# Tuning an antibody Fv against a bacterial DUF4258 protein

The target is a DUF4258 domain-containing protein from bacteria.

Target sequence: MKVTRYFEATRQRPDRSAIQDEWIQRVVRHPTAEVVQSDGRIRRWAPIVEAEGRYLRVVLLDDGETVHNAFFDRGFTP

Starting Fv, numbered sequentially along each chain: VH: QITLKESGPTLVKPTQTLTLTCTVSGFSLTSYEVHWIRQPPGKALEWLGVIFGGGVTFYNAAFMSRLTITKDNSKNQVVLTMNNMDPVDTATYYCARFRFWIQAFDYWGQGTLVTVSS VL: DIQMTQSPSSLSASVGDRVTITCKASQDNGNPVAWYQQKPGKAPKLLIYDASRRFTGVPDRFSGSGYGTDFTFTISSLQPEDIATYFCQQEDEPPATFGQGTKLEIK

Here is the predicted structure of the unmutated complex.
Amino acid sequence: MKVTRYFEATRQRPDRSAIQDEWIQRVVRHPTAEVVQSDGRIRRWAPIVEAEGRYLRVVLLDDGETVHNAFFDRGFTP
Amino acid sequence: QITLKESGPTLVKPTQTLTLTCTVSGFSLTSYEVHWIRQPPGKALEWLGVIFGGGVTFYNAAFMSRLTITKDNSKNQVVLTMNNMDPVDTATYYCARFRFWIQAFDYWGQGTLVTVSS
Amino acid sequence: DIQMTQSPSSLSASVGDRVTITCKASQDNGNPVAWYQQKPGKAPKLLIYDASRRFTGVPDRFSGSGYGTDFTFTISSLQPEDIATYFCQQEDEPPATFGQGTKLEIK
């Protein structure tokens, strides 16, 4: 999994350590929603069954591969 | 119980280097990142940069050429260094703790006003 | 970078009035919005996070709403102690971006 320096740094946040790489890869490959940002970054969402069905948002760089951010998006409604 | 406090000079001459120290209590710098944010008089808050628990830093592109953030985990201190100060850098400088789950700054220092003038 | 544009820049209202302040993000990155209260010479205080959730100890008269690019902050019944500057914040990964603030005064 390719990641940005920002993603590597944010893994150290206590609240982020619960988000497994497998879940991120699942969202990247099988999103239920996607939006392209004006700067070319890509937002993808999918529910994570192991996390009570909460929606995980993953932000990719414009290459479609490199993970920049991931967090549970409480404001997202499918 | 969680506190942050900024300390350092309140008056700096143009071209000098500013050094501010944020002393924290009630949480570990190895677990939580600390951000520096400033507020010019009468203007919006400006994000300057962050140091993460593992020591990685990120800076606002507008300041990155003259901005350095370091820390000493054992002393509970985060240090901001800003080179080549100019009168436009006059602001109240804050350090603040970020909480990922709420995606907001839950604890702020009281702030320190730094005036840059001849 | 996301720009947060607040309106109005200042507001005068009477005790008991309903007050509404808005923030508009320059693009929808889906990130949560927070609202802060700042009194003169004091540090900001977090009031609302995740667009609509009150932080611990925040009175019920403070509320927030919105999603996407348009967010609102409301004081349902203005009190004298609510004189302050209010501003929104959104994290763009990084940097964090703040609205320019709304100065609230009592008539």
């Amino acid at each position: 999994m390719k990641v940005t320096r920002y993603f590597e740094a944010t893994r150290q946040r206590p609240d982020r350590s619960a988000i497994q790489d497998e879940w991120i890869q699942r969202v990247v490959r099988h999103p239920t929603a996607e939006v392209v940002q004006s700067d070319g970054r890509i937002r993808r969402w999918a529910p994570i069954v192991e996390a009570e069905g909460r929606y995980l948002r993953v932000v990719l760089l414009d290459d479609g591969e490199t993970v920049h951010n991931a967090f549970f998006d409480r404001g997202f409604t499918p | 119980q969680i506190t942050l406090k900024e300390s350092g000079p309140t008056l700096v001459k143009p071209t000098q280097t500013l050094t501010l120290t944020c002393t924290v209590s009630g949480f570990s710098l190895t677990s939580y990142e600390v951000h520096w944010i400033r507020q010019p008089p009468g203007k919006a808050l400006e994000w300057l940069g962050v140091i993460f628990g593992g020591g990685v830093t990120f800076y606002n592109a507008a300041f990155m050429s003259r901005l350095t953030i370091t820390k000493d985990n054992s002393k509970n201190q985060v240090v901001l260094t800003m080179n080549n100060m100019d009168p436009v850098d006059t602001a109240t400088y804050y350090c603040a703790r970020f909480r990922f789950w709420i995606q907001a700054f839950d604890y702020w220092g009281q702030g320190t006003l730094v005036t840059v003038s001849s | 970078d996301i720009q947060m544009t607040q309106s109005p820049s200042s507001l005068s209202a009477s005790v008991g009035d309903r007050v509404t302040i808005t923030c508009k993000a320059s693009q929808d990155n889906g990130n949560p919005v927070a609202w802060y209260q700042q009194k003169p010479g004091k540090a900001p205080k977090l009031l609302i996070y995740d667009a609509s959730r009150r932080f611990t100890g925040v009175p019920d008269r403070f509320s927030g709403s919105g999603y996407g690019t348009d967010f609102t902050f409301t004081i349902s019944s203005l009190q004298p102690e609510d004189i302050a500057t209010y501003f929104c914040q959104q994290e763009d990964e990084p940097p964090a971006t703040f609205g320019q603030g709304t100065k609230l005064e009592i008539k």

Every complex here is a computed model, and every binding outcome is a prediction rather than a measurement.

## Variant 1

VL N31Q and D50S leave predicted affinity about the same. VL Q31 only brushes target F71, where asparagine packed, and VL S50 gives up the salt bridge to target R74. Neither contact seems essential here. The starting design remains the current lead.

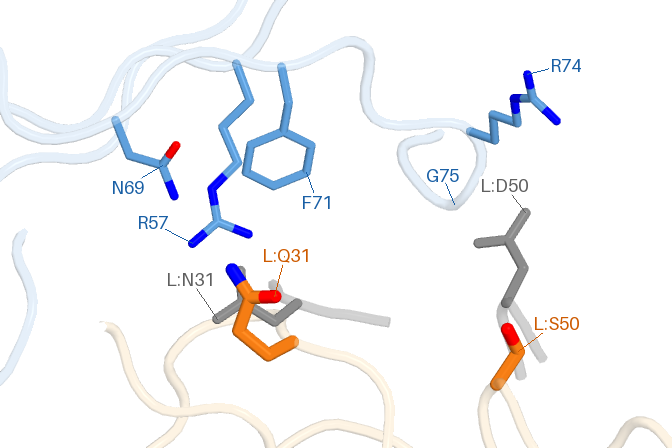
VL N31Q and D50S near target R57, F71 and R74, with old side chains gray, new ones orange and target residues blue. Throughout, dashed lines are the polar contacts of just the one model drawn; a bond that most other predictions lack is treated as absent in the text.

## Variant 2

VH F52S with G53A comes out behind in the prediction. The VH F52 ring lay against target Y6, A9 and T10, while VH G53 grazed target Q12. The variant cannot be placed reliably, but serine is plausibly too small and polar to cover that helix face.

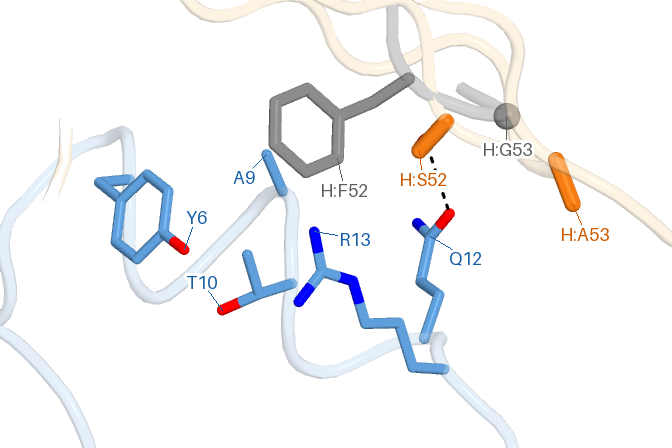
VH F52S and G53A beside target Y6, A9, T10 and Q12.

## Variant 3

Together, VH G53A, T57Y, F58Y and F98D are expected to hurt. In the current lead, the VH T57 backbone hydrogen-bonds to target R5, VH F58 covers target R5, Y6 and A9, and VH F98 rests on target R13. With no dependable model of the variant, the cause stays open.

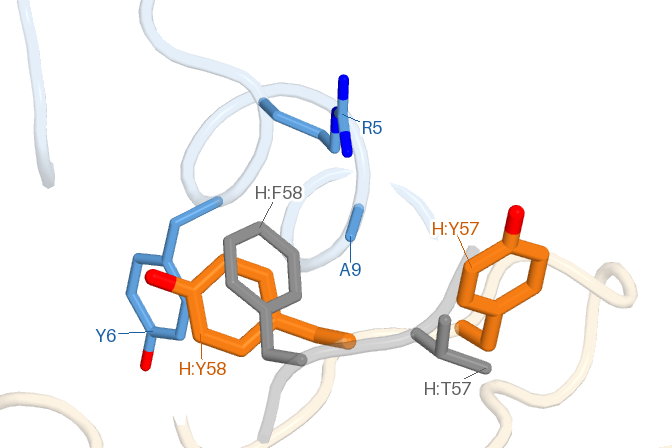
VH F58Y and T57Y beside target R5, Y6 and A9.

## Variant 4

With VH F58Q and VL Q27S, D28Q and N29H, predicted affinity decreases. The mutations remove an aromatic ring from the target helix, the VL Q27 side chain that hydrogen-bonded to target S38, and the VL D28 charge that paired with target R43. Any of these might matter, and the new arrangement is uncertain.

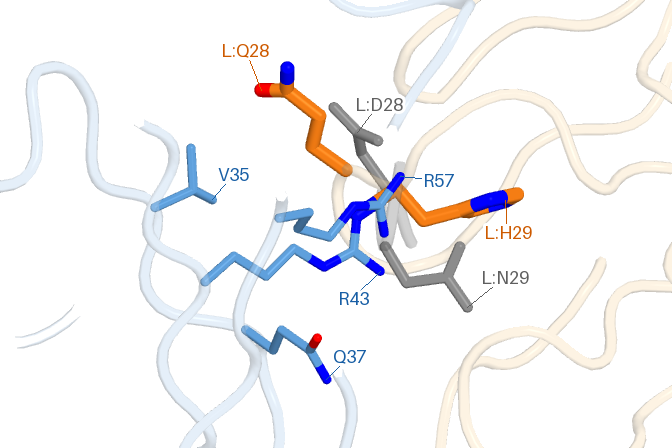
VL D28Q and N29H near target Q37, R43 and R57.

## Variant 5

VL G30H and R53G come out roughly level in the prediction and are not kept. VL H30 retains the backbone hydrogen bond to target R57 and adds packing against target W45, while VL G53 removes a positive charge near target R74. Losing the salt bridge from VL D28 to target R43 may offset these changes.

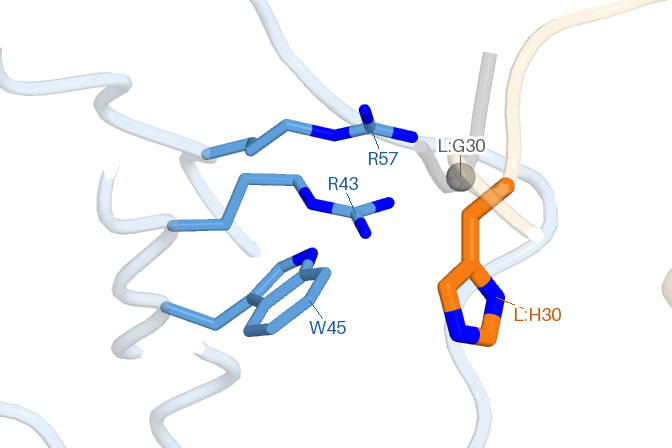
VL G30H among target R43, W45 and R57.

## Variant 6

With VH W101Y, VH Q103R and VL N29D, predicted affinity increases greatly. VH Y101 keeps the backbone hydrogen bond to target R74 and also packs against it, and VH R103 lies on target F71, which glutamine scarcely reached. VL D29 loses a backbone bond to target R57 but puts negative charge near that residue and target R43.

Elsewhere, VL E93 gains a hydrogen bond to target H68, and VH F98 leaves target R13. Closer packing and complementary charge could both contribute. All three mutations pass into the current lead.

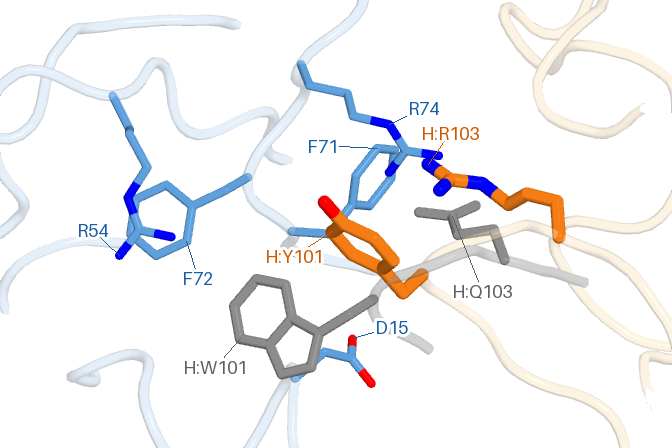
VH W101Y and Q103R near target D15, F71 and R74.

## Variant 7

VH S31T and F100L with VL D28A and R53Y come out far behind in the prediction. VH F100 spanned target R13, D15 and F71, whereas leucine meets target R13 and R16. VL A28 loses both the salt bridge and the backbone bond to target R43, and the Fv shifts. New packing by VH T31 on target P14 and VL Y53 on target R74 apparently cannot compensate.

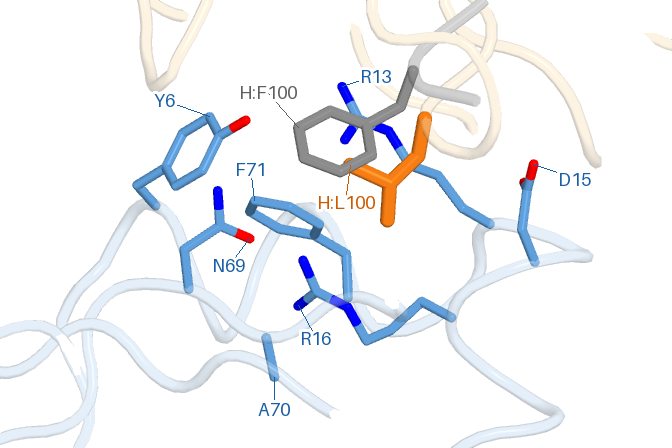
VH F100L among target R13, D15, R16 and F71.

## Variant 8

VH G53Q plus VL D29N is expected to hurt badly. VH Q53 packs against target Q12 and bonds to its backbone, where glycine hardly touched, and VL position 29 stays loosely engaged. The Fv moves, however, separating VH F52, V56 and F100 from target Y6, A9 and F71, respectively. That lost hydrophobic packing may outweigh the gains.

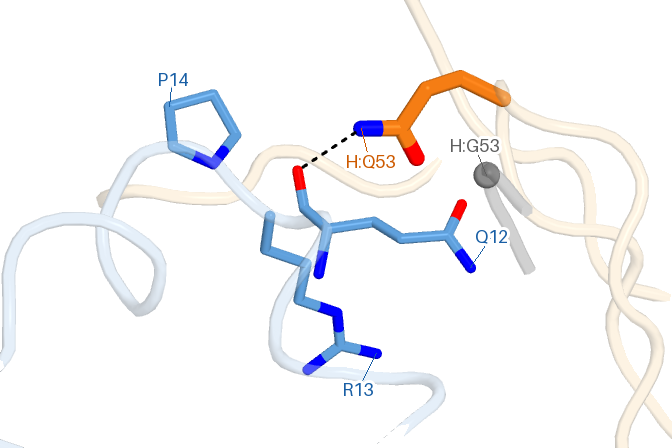
VH G53Q beside target Q12, R13 and P14.

## Variant 9

Pairing VH G53Q with F98Y decreases predicted affinity. VH Q53 again bonds to the target Q12 backbone, and VH Y98 reaches target R13, which the lead's phenylalanine does not. Meanwhile, VH F52 loses its packing on target Y6 and VH Y101 its packing on target R74, possibly a poor trade.

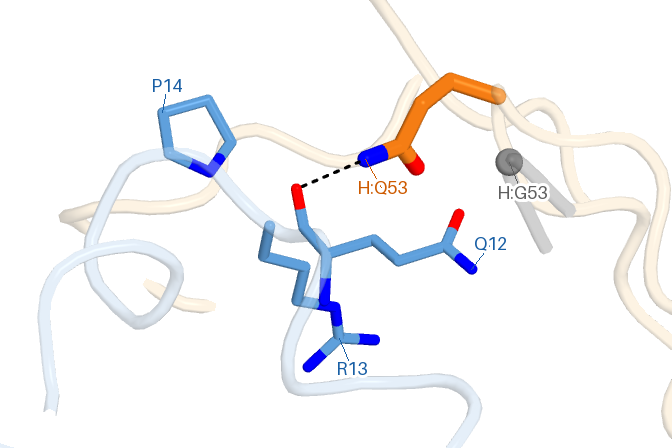
VH G53Q with target Q12, R13 and P14.

## Variant 10

VL D29N with P95Q comes out ahead in the prediction. Where aspartate made only glancing contact, VL N29 packs against target R43 and hydrogen-bonds to target R57. VL Q95 makes no lasting contact, but its neighbors rearrange: the VL D92 backbone switches from target Y6 to R41, and VL E93 loses its salt bridge to target R41.

Replacing proline may let this loop settle differently, though neither mutation is tested alone. Both join the current lead.

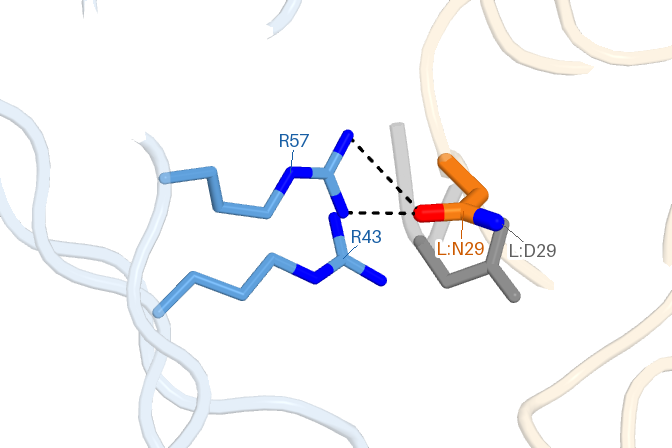
VL D29N near target R43 and R57, with the old binder overlaid on the new pose.

## Variant 11

With VH G53Q, VH F98Y and VL F55Y, predicted affinity decreases sharply. VH Q53 and Y98 gain packing on target Q12 and R13, respectively, and VL position 55 stays out of contact. Hydrogen bonds from VL Y67 to target G75 and VL D92 to target R41 disappear, although the latter pair gains a salt bridge. The contacts do not explain so large a drop.

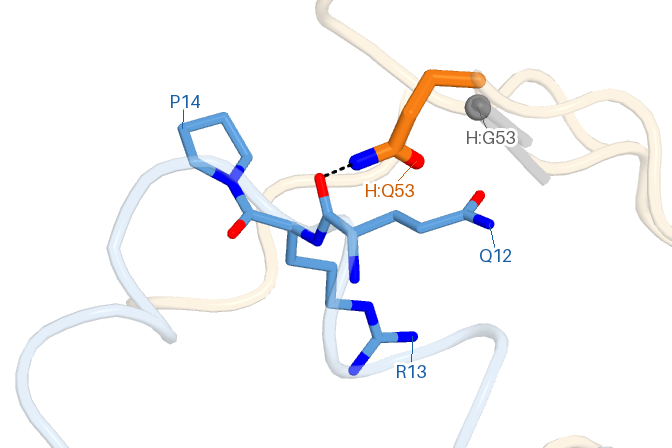
VH G53Q next to target Q12, R13 and P14.

## Variant 12

VH Y101W, VH R103Q and VL A51I are expected to make little difference, so the current lead stands. VH W101 keeps the backbone bond to target R74 but packs on target D15 instead. VH position 103 skims target F71 either way, and VL position 51 remains uninvolved. The two VH mutations from variant 6 thus appear dispensable in this setting.

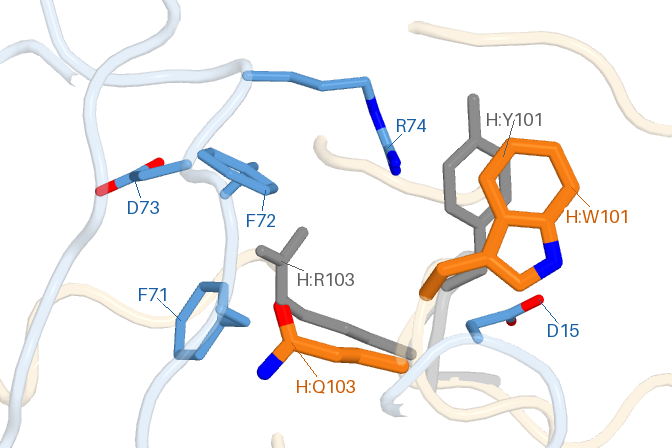
VH Y101W and R103Q near target D15, F71 and R74.

## Variant 13

VH G54L and VL D92E fall far behind in the prediction. VH L54 packs on target Q12, which glycine only grazed, while VL E92 loses the backbone bond to target R41. The VH loop may need glycine's flexibility, or the longer acid may fit poorly. This pair cannot distinguish the two.

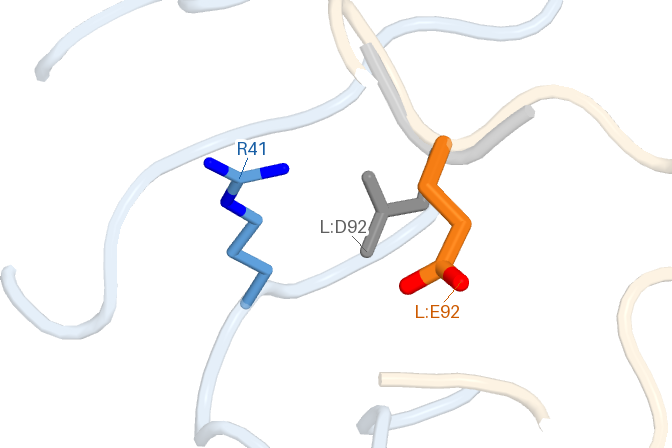
VL D92E beside target R41.

## Variant 14

VL N29Y, D50W and E93W are expected to hurt severely. In the current lead, VL N29 engages target R43 and R57, VL D50 pairs with target R74, and VL E93 contacts target Y6, H68 and N69. Three polar side chains become bulky aromatics at once, and no trustworthy pose emerges to show which is responsible.

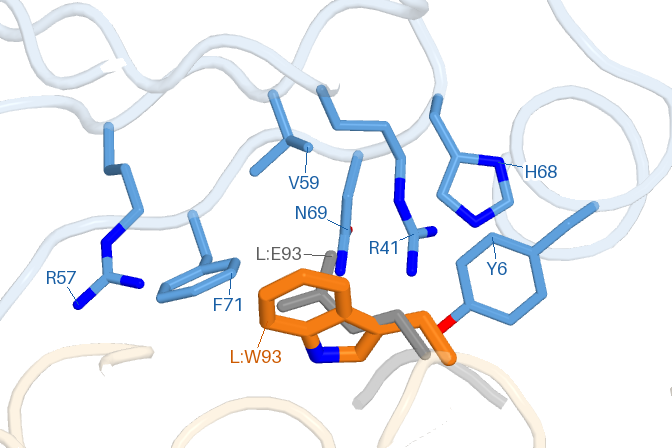
VL E93W among target Y6, V59, H68, N69 and F71.

## Variant 15

With VH G53Q and Y101W plus VL E93W and A96L, predicted affinity increases. VL W93 keeps glutamate's packing on target Y6 and N69 and extends it to target V59, H68 and F71, while its backbone bonds to target R41 and H68. A broad indole ring plausibly suits this largely aromatic and nonpolar patch.

VH Q53 only brushes target Q12 and R13, VH W101 retains the backbone bond to target R74, and VL L96 makes no stable contact. All four mutations enter the current lead. None earns sole credit, and the earlier setbacks containing VH G53Q or VL E93W suggest that accompanying mutations matter.

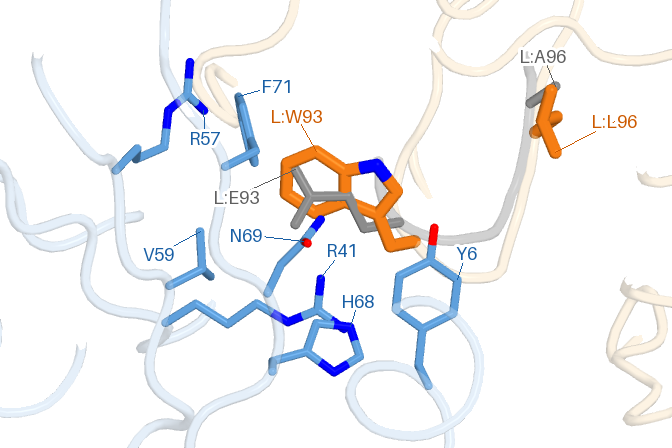
VL E93W and A96L with target Y6, R41, V59, H68, N69 and F71.

## Variant 16

VH F100E with VL G30W comes out far behind in the prediction. VH E100 forms salt bridges with target R13 and R16, but gives up packing on target P14 and D15 and brings its negative charge close to that aspartate. VL W30 adds packing on target V35, R43 and W45, while VL D28 loses both links to target R43. Charge repulsion and the displaced contacts may cost more than the additions provide.

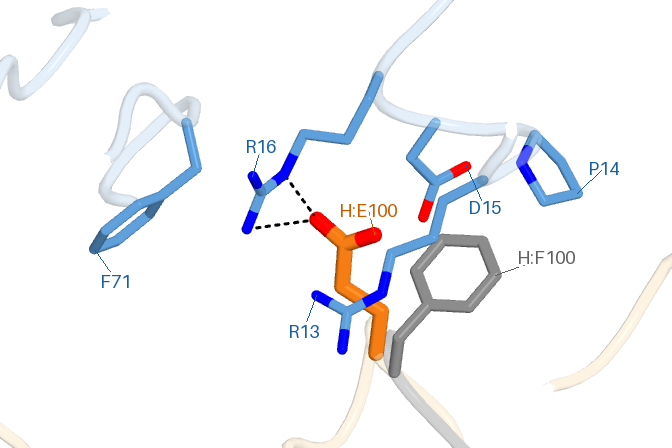
VH F100E among target R13, P14, D15 and R16.

## The final design and what the target favors

Variant 15 is the best overall, with predicted affinity far above the start. It carries VH G53Q and Q103R and VL E93W, P95Q and A96L. VH W101 and VL N29 have returned to their starting identities.

Final Fv: VH: QITLKESGPTLVKPTQTLTLTCTVSGFSLTSYEVHWIRQPPGKALEWLGVIFQGGVTFYNAAFMSRLTITKDNSKNQVVLTMNNMDPVDTATYYCARFRFWIRAFDYWGQGTLVTVSS VL: DIQMTQSPSSLSASVGDRVTITCKASQDNGNPVAWYQQKPGKAPKLLIYDASRRFTGVPDRFSGSGYGTDFTFTISSLQPEDIATYFCQQEDWPQLTFGQGTKLEIK

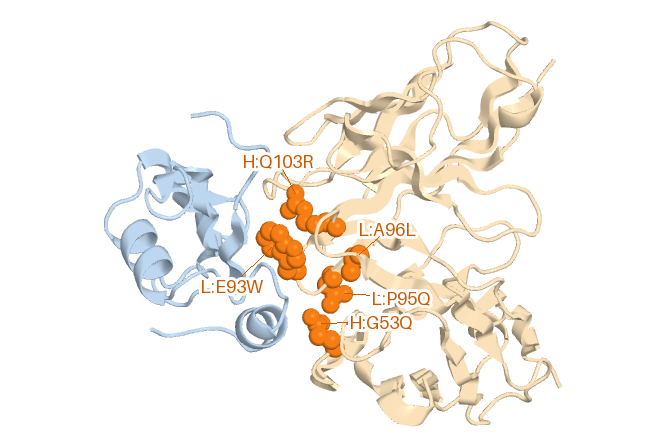
The final complex, with the target pale blue, the binder pale orange and side chains that differ from the start as orange spheres.

The predictions favor aromatic side chains at VH 52 and 58 over target Y6 and A9, and phenylalanine at VH 100 along target R13 to D15. In suitable company, they also favor tryptophan at VL 93, reaching target V59, H68 and F71. VH 101 accepts tryptophan or tyrosine, both preserving the backbone bond to target R74.

Around these rings, the best design meets target arginines with acids: VH E33 with target R13, and VL D28, D92 and D50 with target R43, R41 and R74, respectively. The VL D28 and D50 salt bridges can each be lost without a net predicted penalty, but variants that lose both the bridge and the backbone bond at VL 28 fare much worse.

The predictions argue against stripping the rings from VH 52, 58 or 100, loading several polar VL sites with aromatics at once, and adding contacts near target Q12 at the expense of existing packing. Because every variant combines mutations, these preferences remain inferences.